# Nanobody mutations at the surface of a Crp/Fnr family regulator

The nanobody covers a patch of β-strands and connecting loops on a Crp/Fnr family transcriptional regulator from Sediminispirochaeta. This surface mixes valines and isoleucines with charged side chains and accessible backbone groups. Nothing here is measured: the structures are computed, and every outcome is inferred from them.

Target sequence: MNELDRLKQIALFSEFADKPERIQKILAVAERVQVRAGEVIIKEGDVGDTLFIILEGSVRIIKKTLQNEPYTVVILKENENVYFGELALVDSDRRSATVIAESDCSLISLARNSFLTLCREDYELGFRVVLQIAKKLSSSLRKMNQDVITLFEALVSEVDGEDLS

Starting nanobody: QVQLQESGGGLVQPGGSLRLSCSASGSISSIDYAGWYRQALGKQRELVANILDDGMIIYIDSVKGRFTISRDNAKNMVYLQMNSLKPEDTAVYFCNAGNAYSGGSKYADSYWGQGTQVTVSS

Predicted structure:
């Protein structure tokens, strides 16, 4: 699958599927990166500035638990939701997870400064991309809030059980 | 530059144990991660275990509880203790070390050993 067709398919750029001129602007400022299986692409805690789009291969997203144990969050494959690291486009905070190549990968990388420069040249492009990031963040926040409630209820149940034993 | 050399492979019966060693020339402590990968005949290379410079250790599910990765920065060594070996663990095992990608078009350097054969057969 060529790069233009790949970018049309990901949710981040889906509003430009019928506007190839804007997708070409993104490709013009992006870099190409090759990664071997097992190599670390993003390390949790690093300051990052780059979003990655998977052209070929798969990656594994891992977080460290409070007990310092690794937990696989998800494996992203080229035929699925094929980007990661997108928060680096909107802030300069530390990476929230470690990303490791699960297989040999071909990636497109988009640096924050390159993206921001492009947005200054085309505000509609910038607005639509940032809106998609905001939508994804909103969905994730709702999921997290529900998960927190579930964990809180489990914790309360454990404390009450101890009191009744 | 980091140069890696594996040792400790061999033939072992199911249920047996092997300890793989990886010696490094150069400063392994300046590397973001080190680990072990394996490639069975006709298969793609897969991660077995990584150890990151902050101490985080990652294992694939099929080896958890049986394999233990460790490193000794004073000796520039990375180890993989393999217990309760199964026929499906048969592969060439590679030592790997490298740095996380730091941006730009150039990928961070990654170093690989030549590999050591592990064969689990009755």
């Amino acid at each position: 699958m060529n790069e233009l067709d790949r970018l049309k398919q990901i949710a981040l750029f889906s509003e430009f599927a019928d506007k190839p001129e804007r997708i070409q602007k993104i490709l013009a400022v992006a870099e190409r990166v090759q990664v071997r299986a097992g190599e670390v692409i993003i390390k949790e805690g690093d300051v990052g500035d780059t979003l990655f789009i998977i052209l070929e291969g798969s990656v594994r997203i891992i977080k460290k638990t409070l007990q310092n144990e690794p937990y696989t969050v998800v494996i992203l494959k080229e035929n699925e939701n094929v980007y990661f690291g997108e928060l680096a486009l909107v802030d300069s905070d530390r990476r929230s997870a470690t990303v490791i190549a699960e297989s040999d990968c071909s990636l497109i990388s988009l640096a924050r400064n390159s993206f921001l420069t492009l947005c200054r040249e085309d505000y509609e492009l910038g607005f639509r991309v940032v809106l998609q990031i905001a939508k994804k963040l909103s969905s994730s926040l709702r999921k997290m809030n529900q998960d927190v409630i579930t964990l809180f209820e489990a914790l309360v149940s454990e404390v009450d059980g101890e009191d009744l034993s | 530059q980091v140069q890696l050399q594996e040792s400790g492979g061999g033939l072992v019966q199911p249920g047996g144990s092997l300890r793989l060693s990886c010696s490094a020339s150069g400063s392994i402590s300046s590397i973001d991660y080190a680990g072990w990968y394996r490639q069975a005949l006709g298969k793609q290379r897969e991660l077995v275990a990584n150890i990151l410079d902050d101490g985080m250790i990652i294992y694939i599910d099929s080896v958890k509880g049986r394999f233990t990765i460790s490193r000794d920065n004073a000796k520039n060594m990375v180890y993989l203790q393999m217990n309760s070996l199964k026929p499906e663990d048969t592969a060439v095992y590679f030592c790997n070390a490298g740095n996380a990608y730091s941006g730009g078009s150039k990928y961070a350097d990654s170093y690989w050993g030549q590999g050591t054969q592990v064969t689990v057969s009755s």

Residues are numbered sequentially along each chain, without an antibody numbering scheme. In the starting model, binder D32 and D53 form salt bridges with target K43, and binder D54 forms one with target K64. Binder Y33, Y37, A100, Y101 and S110 line the target stretch from G38 to I41, while binder M56 and I58 together cover target I62, K64 and P70. Each mutant is built from, and compared with, the best design so far, called the incumbent.

## G104->K

Binder G104, in CDR3, has no persistent contact with the target. Its mutation to lysine is predicted to be neutral, and glycine stays. The lysine finds no stable partner either, which probably explains why the added charge matters so little.

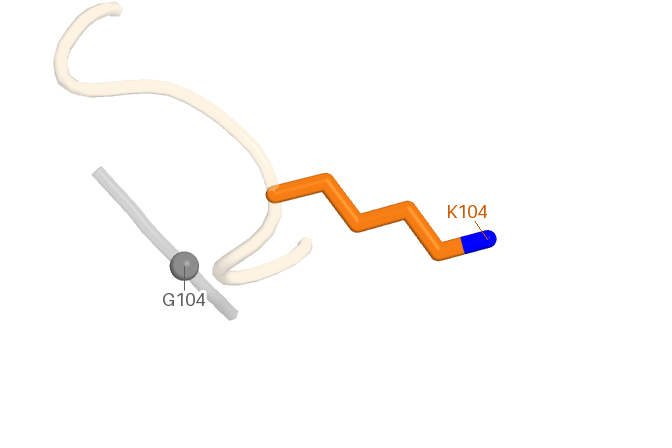
G104->K, with the old residue in gray and the new in orange; target residues, blue in other close-ups, are too distant to be drawn. Throughout, dashed lines are the polar contacts of just the one model drawn; the text counts only contacts that most of the models share.

## M56->D

Aspartate replaces binder M56, a CDR2 residue that rests against target K64. The mutant ranks worse and is set aside. Its placement on the target is uncertain, so no new contacts can be assigned. Although aspartate could in principle pair with lysine, the position may instead need a nonpolar group against the lysine's hydrocarbon stem.

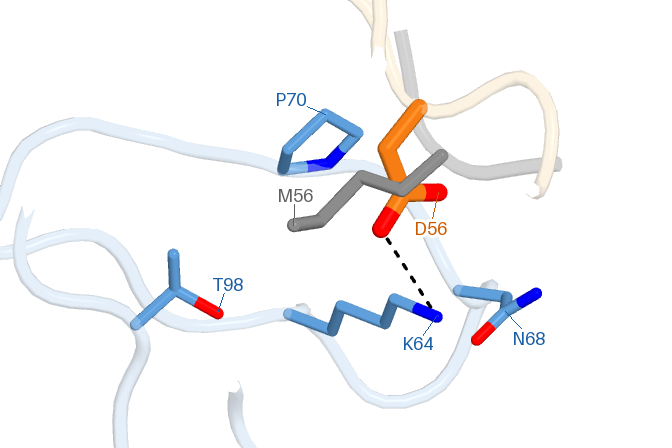
M56->D, shown with target K64, N68, P70 and T98.

## I57->K

Binder I57, in CDR2, only grazes target P70. Lysine here is predicted to improve binding, and this mutant becomes the incumbent. K57 makes the same marginal contact, so the interface does not explain the gain.

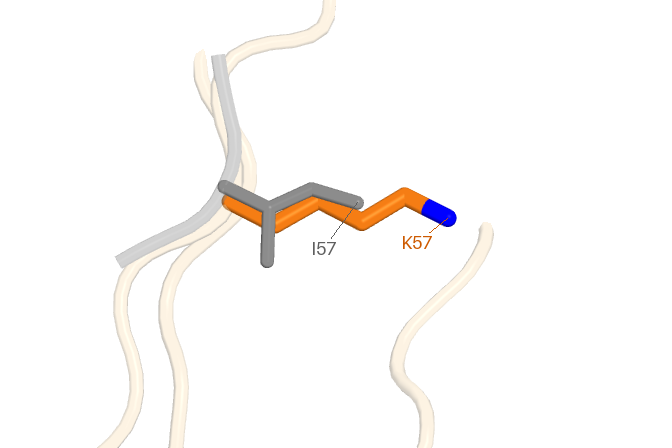
I57->K, with no target residue near enough to be drawn.

## Y107->Q

In the incumbent, binder Y107 of CDR3 lies against target Q34. The glutamine mutant comes out level in the prediction and is not kept. Q107 has no lasting target contact, suggesting that the tyrosine's packing contributes little.

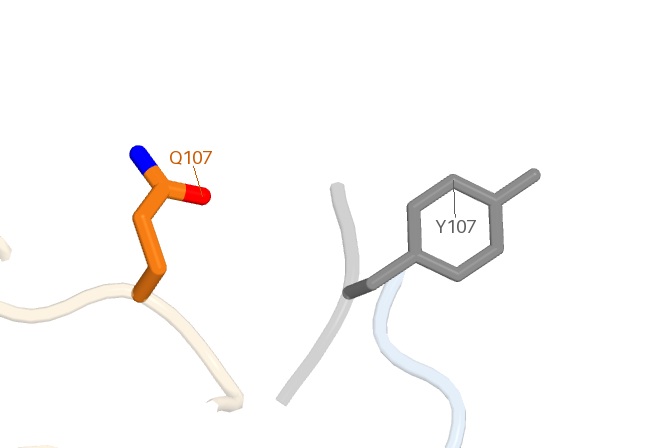
Y107->Q, with the old binder superimposed on the new pose and no target residue in drawing range.

## M56->S

Serine replaces binder M56, which now touches both K64 and P70 of the target. The mutation is predicted to be strongly deleterious, and methionine stays. No reliable binding geometry emerges. Serine and aspartate are both short and polar, so lost hydrophobic coverage is a plausible cause of both results.

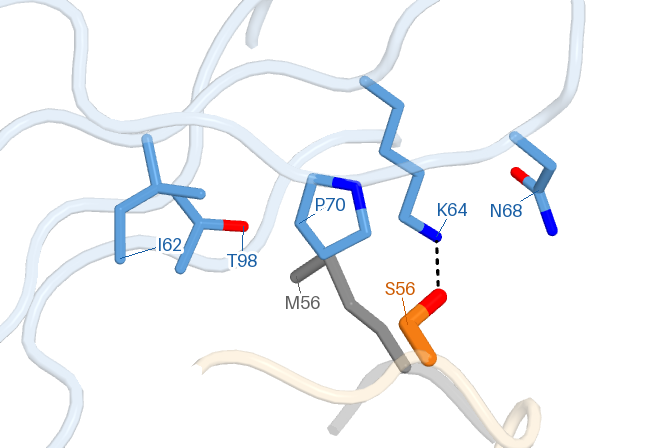
M56->S, shown with target I62, K64, N68, P70 and T98.

## Y33->E

Binder Y33, in CDR1, lies over target E39 and V40. The glutamate mutant comes out far behind in the prediction and is discarded. The model cannot place it with confidence. Glutamate probably removes aromatic packing against the valine while bringing a negative charge close to target E39.

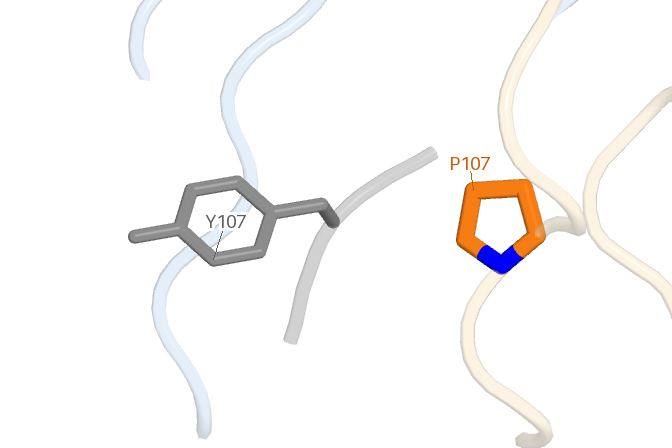
Y33->E, shown with target R36, G38, E39 and V40.

## D54->A + A100->S + Y101->W

Binder D54, in CDR2, pairs with target K64, and binder A100, in CDR3, touches target V40. The neighboring Y101 contacts target V33 and F52, hydrogen-bonds to target E31 and shares a backbone hydrogen bond with target V40. With alanine, serine and tryptophan in their respective places, the mutant ranks far worse and is dropped.

Its pose is unresolved. A lost salt bridge, a hydroxyl against valine and an oversized ring could each contribute, but their effects cannot be separated.

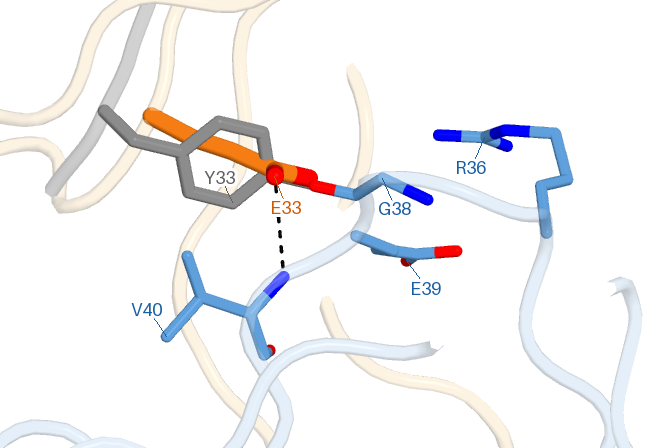

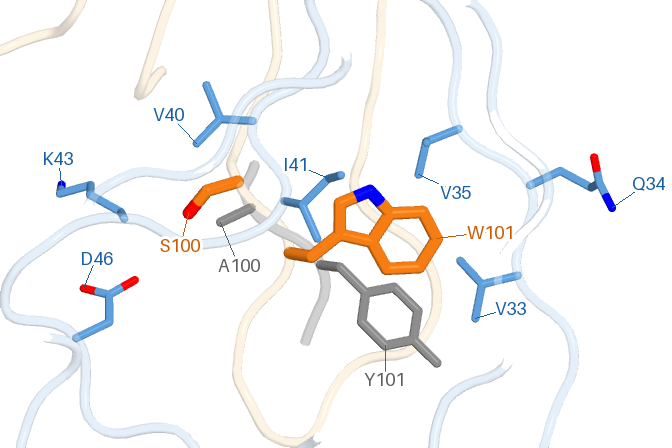

Y101->W and A100->S, shown with target V33, Q34, V35, V40, I41, K43 and D46.

## S102->D

Binder S102, in CDR3, has no consistent partner on the target. Aspartate here is predicted to be beneficial and joins K57 in the incumbent.

D102 forms a salt bridge with target R95, lies against target I42 and makes a backbone hydrogen bond with target I41. It also approaches the acidic target residues D46 and D49. The new attachments appear to outweigh any repulsion from these like charges.

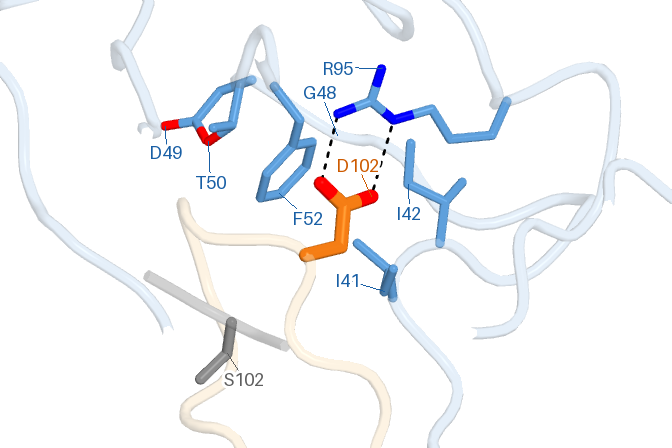
S102->D, shown with target I41, I42, G48, D49, T50, F52 and R95.

## A100->T

Threonine replaces binder A100, the CDR3 residue resting on target V40. The mutant ranks about the same, so the incumbent is unchanged.

T100 reaches target I41 and I42 as well as V40. Elsewhere, binder Y37 gains packing and a hydrogen bond at target G38, and binder L52 meets target K43. However, binder D32 loses its packing and salt bridge with that lysine, and binder Y101 loses its backbone bond to target V40. These gains and losses may cancel.

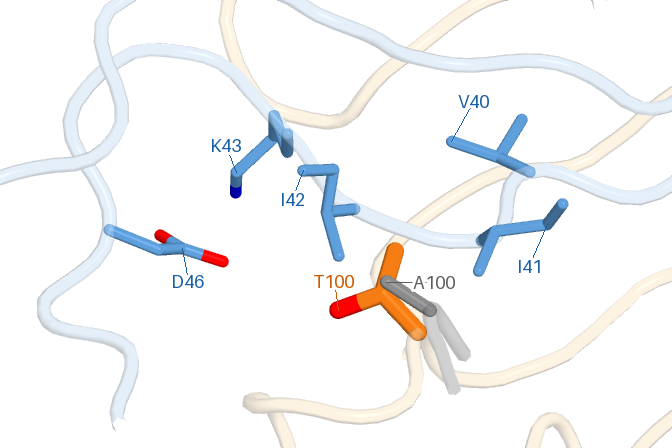
A100->T, shown with target V40, I41, I42, K43 and D46.

## D54->H

Binder D54 forms a salt bridge with target K64 and a backbone hydrogen bond to target N68. Histidine here is predicted to impair binding severely, and aspartate stays. The mutant has no dependable pose. A largely uncharged histidine is probably a poor partner for the lysine, a reading consistent with the earlier combination containing D54->A.

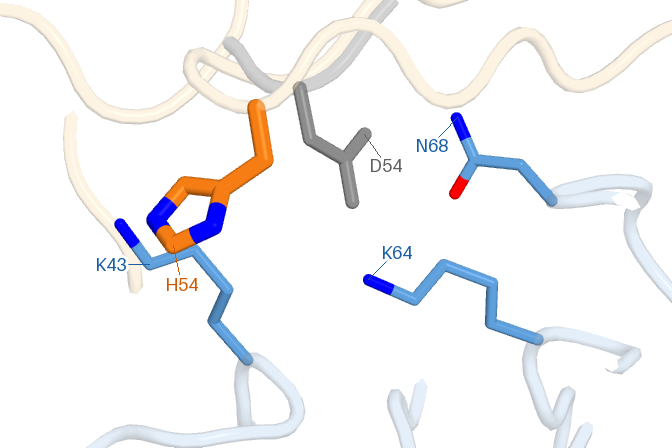
D54->H, shown with target K43, K64 and N68.

## M56->L + A100->T + Y107->R

In the incumbent, binder M56 touches target I62 and P70, binder A100 touches target V40, and binder Y107 has no stable contact. The triple mutant is superior by the score, and all three mutations are carried forward.

L56 lies against target K64, E69 and P70, T100 covers target V40 and I41, and R107 remains unengaged. Binder L52 gains contact with target K43, and binder Y101 gains packing and a hydrogen bond with target E39. Binder D32, Y33 and Y37 lose packing against target K43, E39 and A37, respectively.

Leucine preserves the nonpolar bulk that aspartate and serine lack, which may be why it is accommodated. A100->T alone is neutral in the prediction, and the gain cannot be assigned to any one mutation.

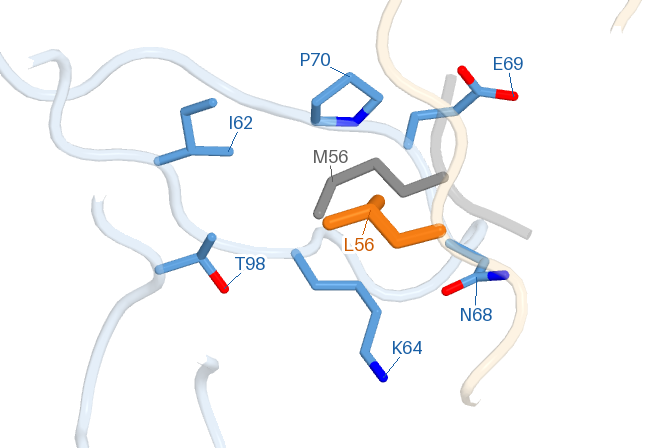
M56->L, shown with target I62, K64, N68, E69, P70 and T98.

## G98->A

Binder G98, at the base of CDR3, does not steadily touch the target. The alanine mutant comes out ahead in the prediction and becomes the incumbent.

A98 also lacks a target partner. Binder Y33 gains a hydrogen bond to the backbone of target V40, while binder G104 loses a backbone hydrogen bond to target T50. The effect is presumably indirect, perhaps because alanine restricts the loop's flexibility.

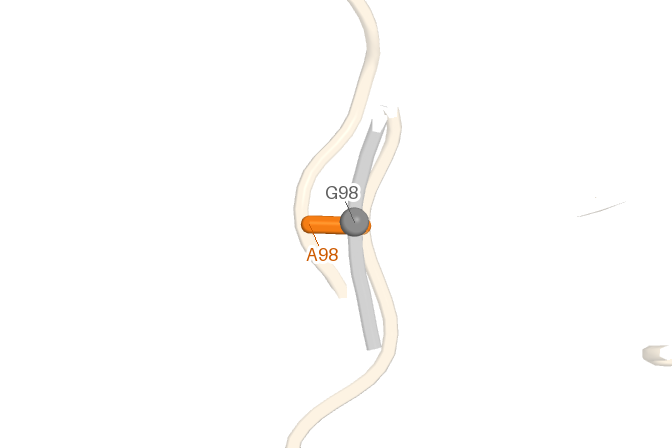
G98->A, with no target residue close enough to appear.

## K57->T + A98->I + T100->V

Binder K57 brushes target P70, binder A98 has no regular contact, and binder T100 sits on target V40 and I41. Mutating all three gives a design far inferior by the score, which is not retained.

The prediction settles on no trustworthy pose. Isoleucine might crowd the base of CDR3, but loss of the lysine or of the hydroxyl at position 100 could also matter.

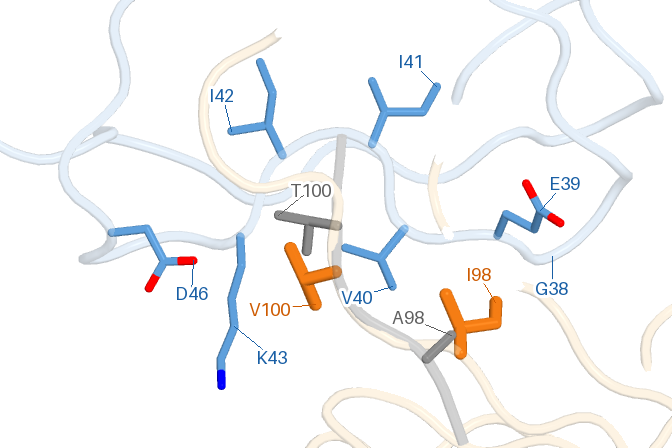
T100->V and A98->I, shown with target G38 through K43 and D46.

## I31->F + A34->V + K106->S

Binder I31 and A34, in CDR1, and K106, in CDR3, all lack sustained target contacts. Their combined mutation is predicted to be neutral, and the incumbent stands.

F31 and V34 remain unengaged, and S106 only skims target E31, R32 and V33. Binder Y37 gains packing and a hydrogen bond at target G38, again without a net benefit. The mutated positions seem peripheral to the interface.

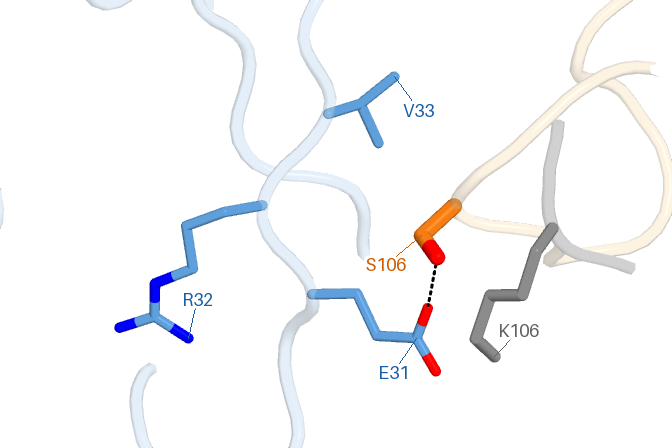
K106->S, shown with target E31, R32 and V33.

## M56->L + I57->K + G98->A + A100->T + S102->D + Y107->R

The best design overall carries these six mutations. It ranks far better than the starting nanobody, and its interface is predicted with confidence.

Final nanobody: QVQLQESGGGLVQPGGSLRLSCSASGSISSIDYAGWYRQALGKQRELVANILDDGLKIYIDSVKGRFTISRDNAKNMVYLQMNSLKPEDTAVYFCNAANTYDGGSKRADSYWGQGTQVTVSS

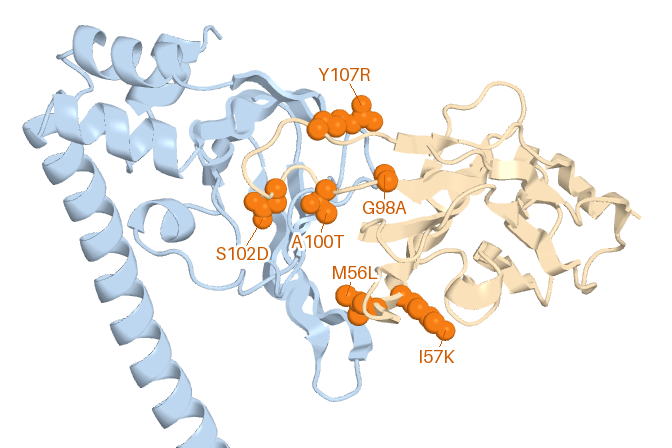
The final complex, with the target in pale blue, the binder in pale orange and side chains that differ from the start as orange spheres.

The predictions favor a binder that offers acidic side chains to the target's basic ones: D32 and D53 to target K43, D54 to target K64, and D102 to target R95. They also favor close packing over the target's valines and isoleucines. Binder Y33 covers target V40, a small residue such as alanine or threonine fits at binder position 100, and binder Y101 spans target V33, V35, I41 and F52 while pairing with the target backbone. Binder position 56 suits a sizable nonpolar residue, leucine or methionine, near target K64 and P70. Binder K57 and A98 are favored although they make little or no contact, and positions 104 and 107 tolerate the substitutions tried.

The predictions disfavor short polar residues at binder position 56, glutamate at 33 and loss of the carboxylate at 54. Tryptophan at 101 and isoleucine at 98 also warrant caution, although each appears only within a poorly ranked combination.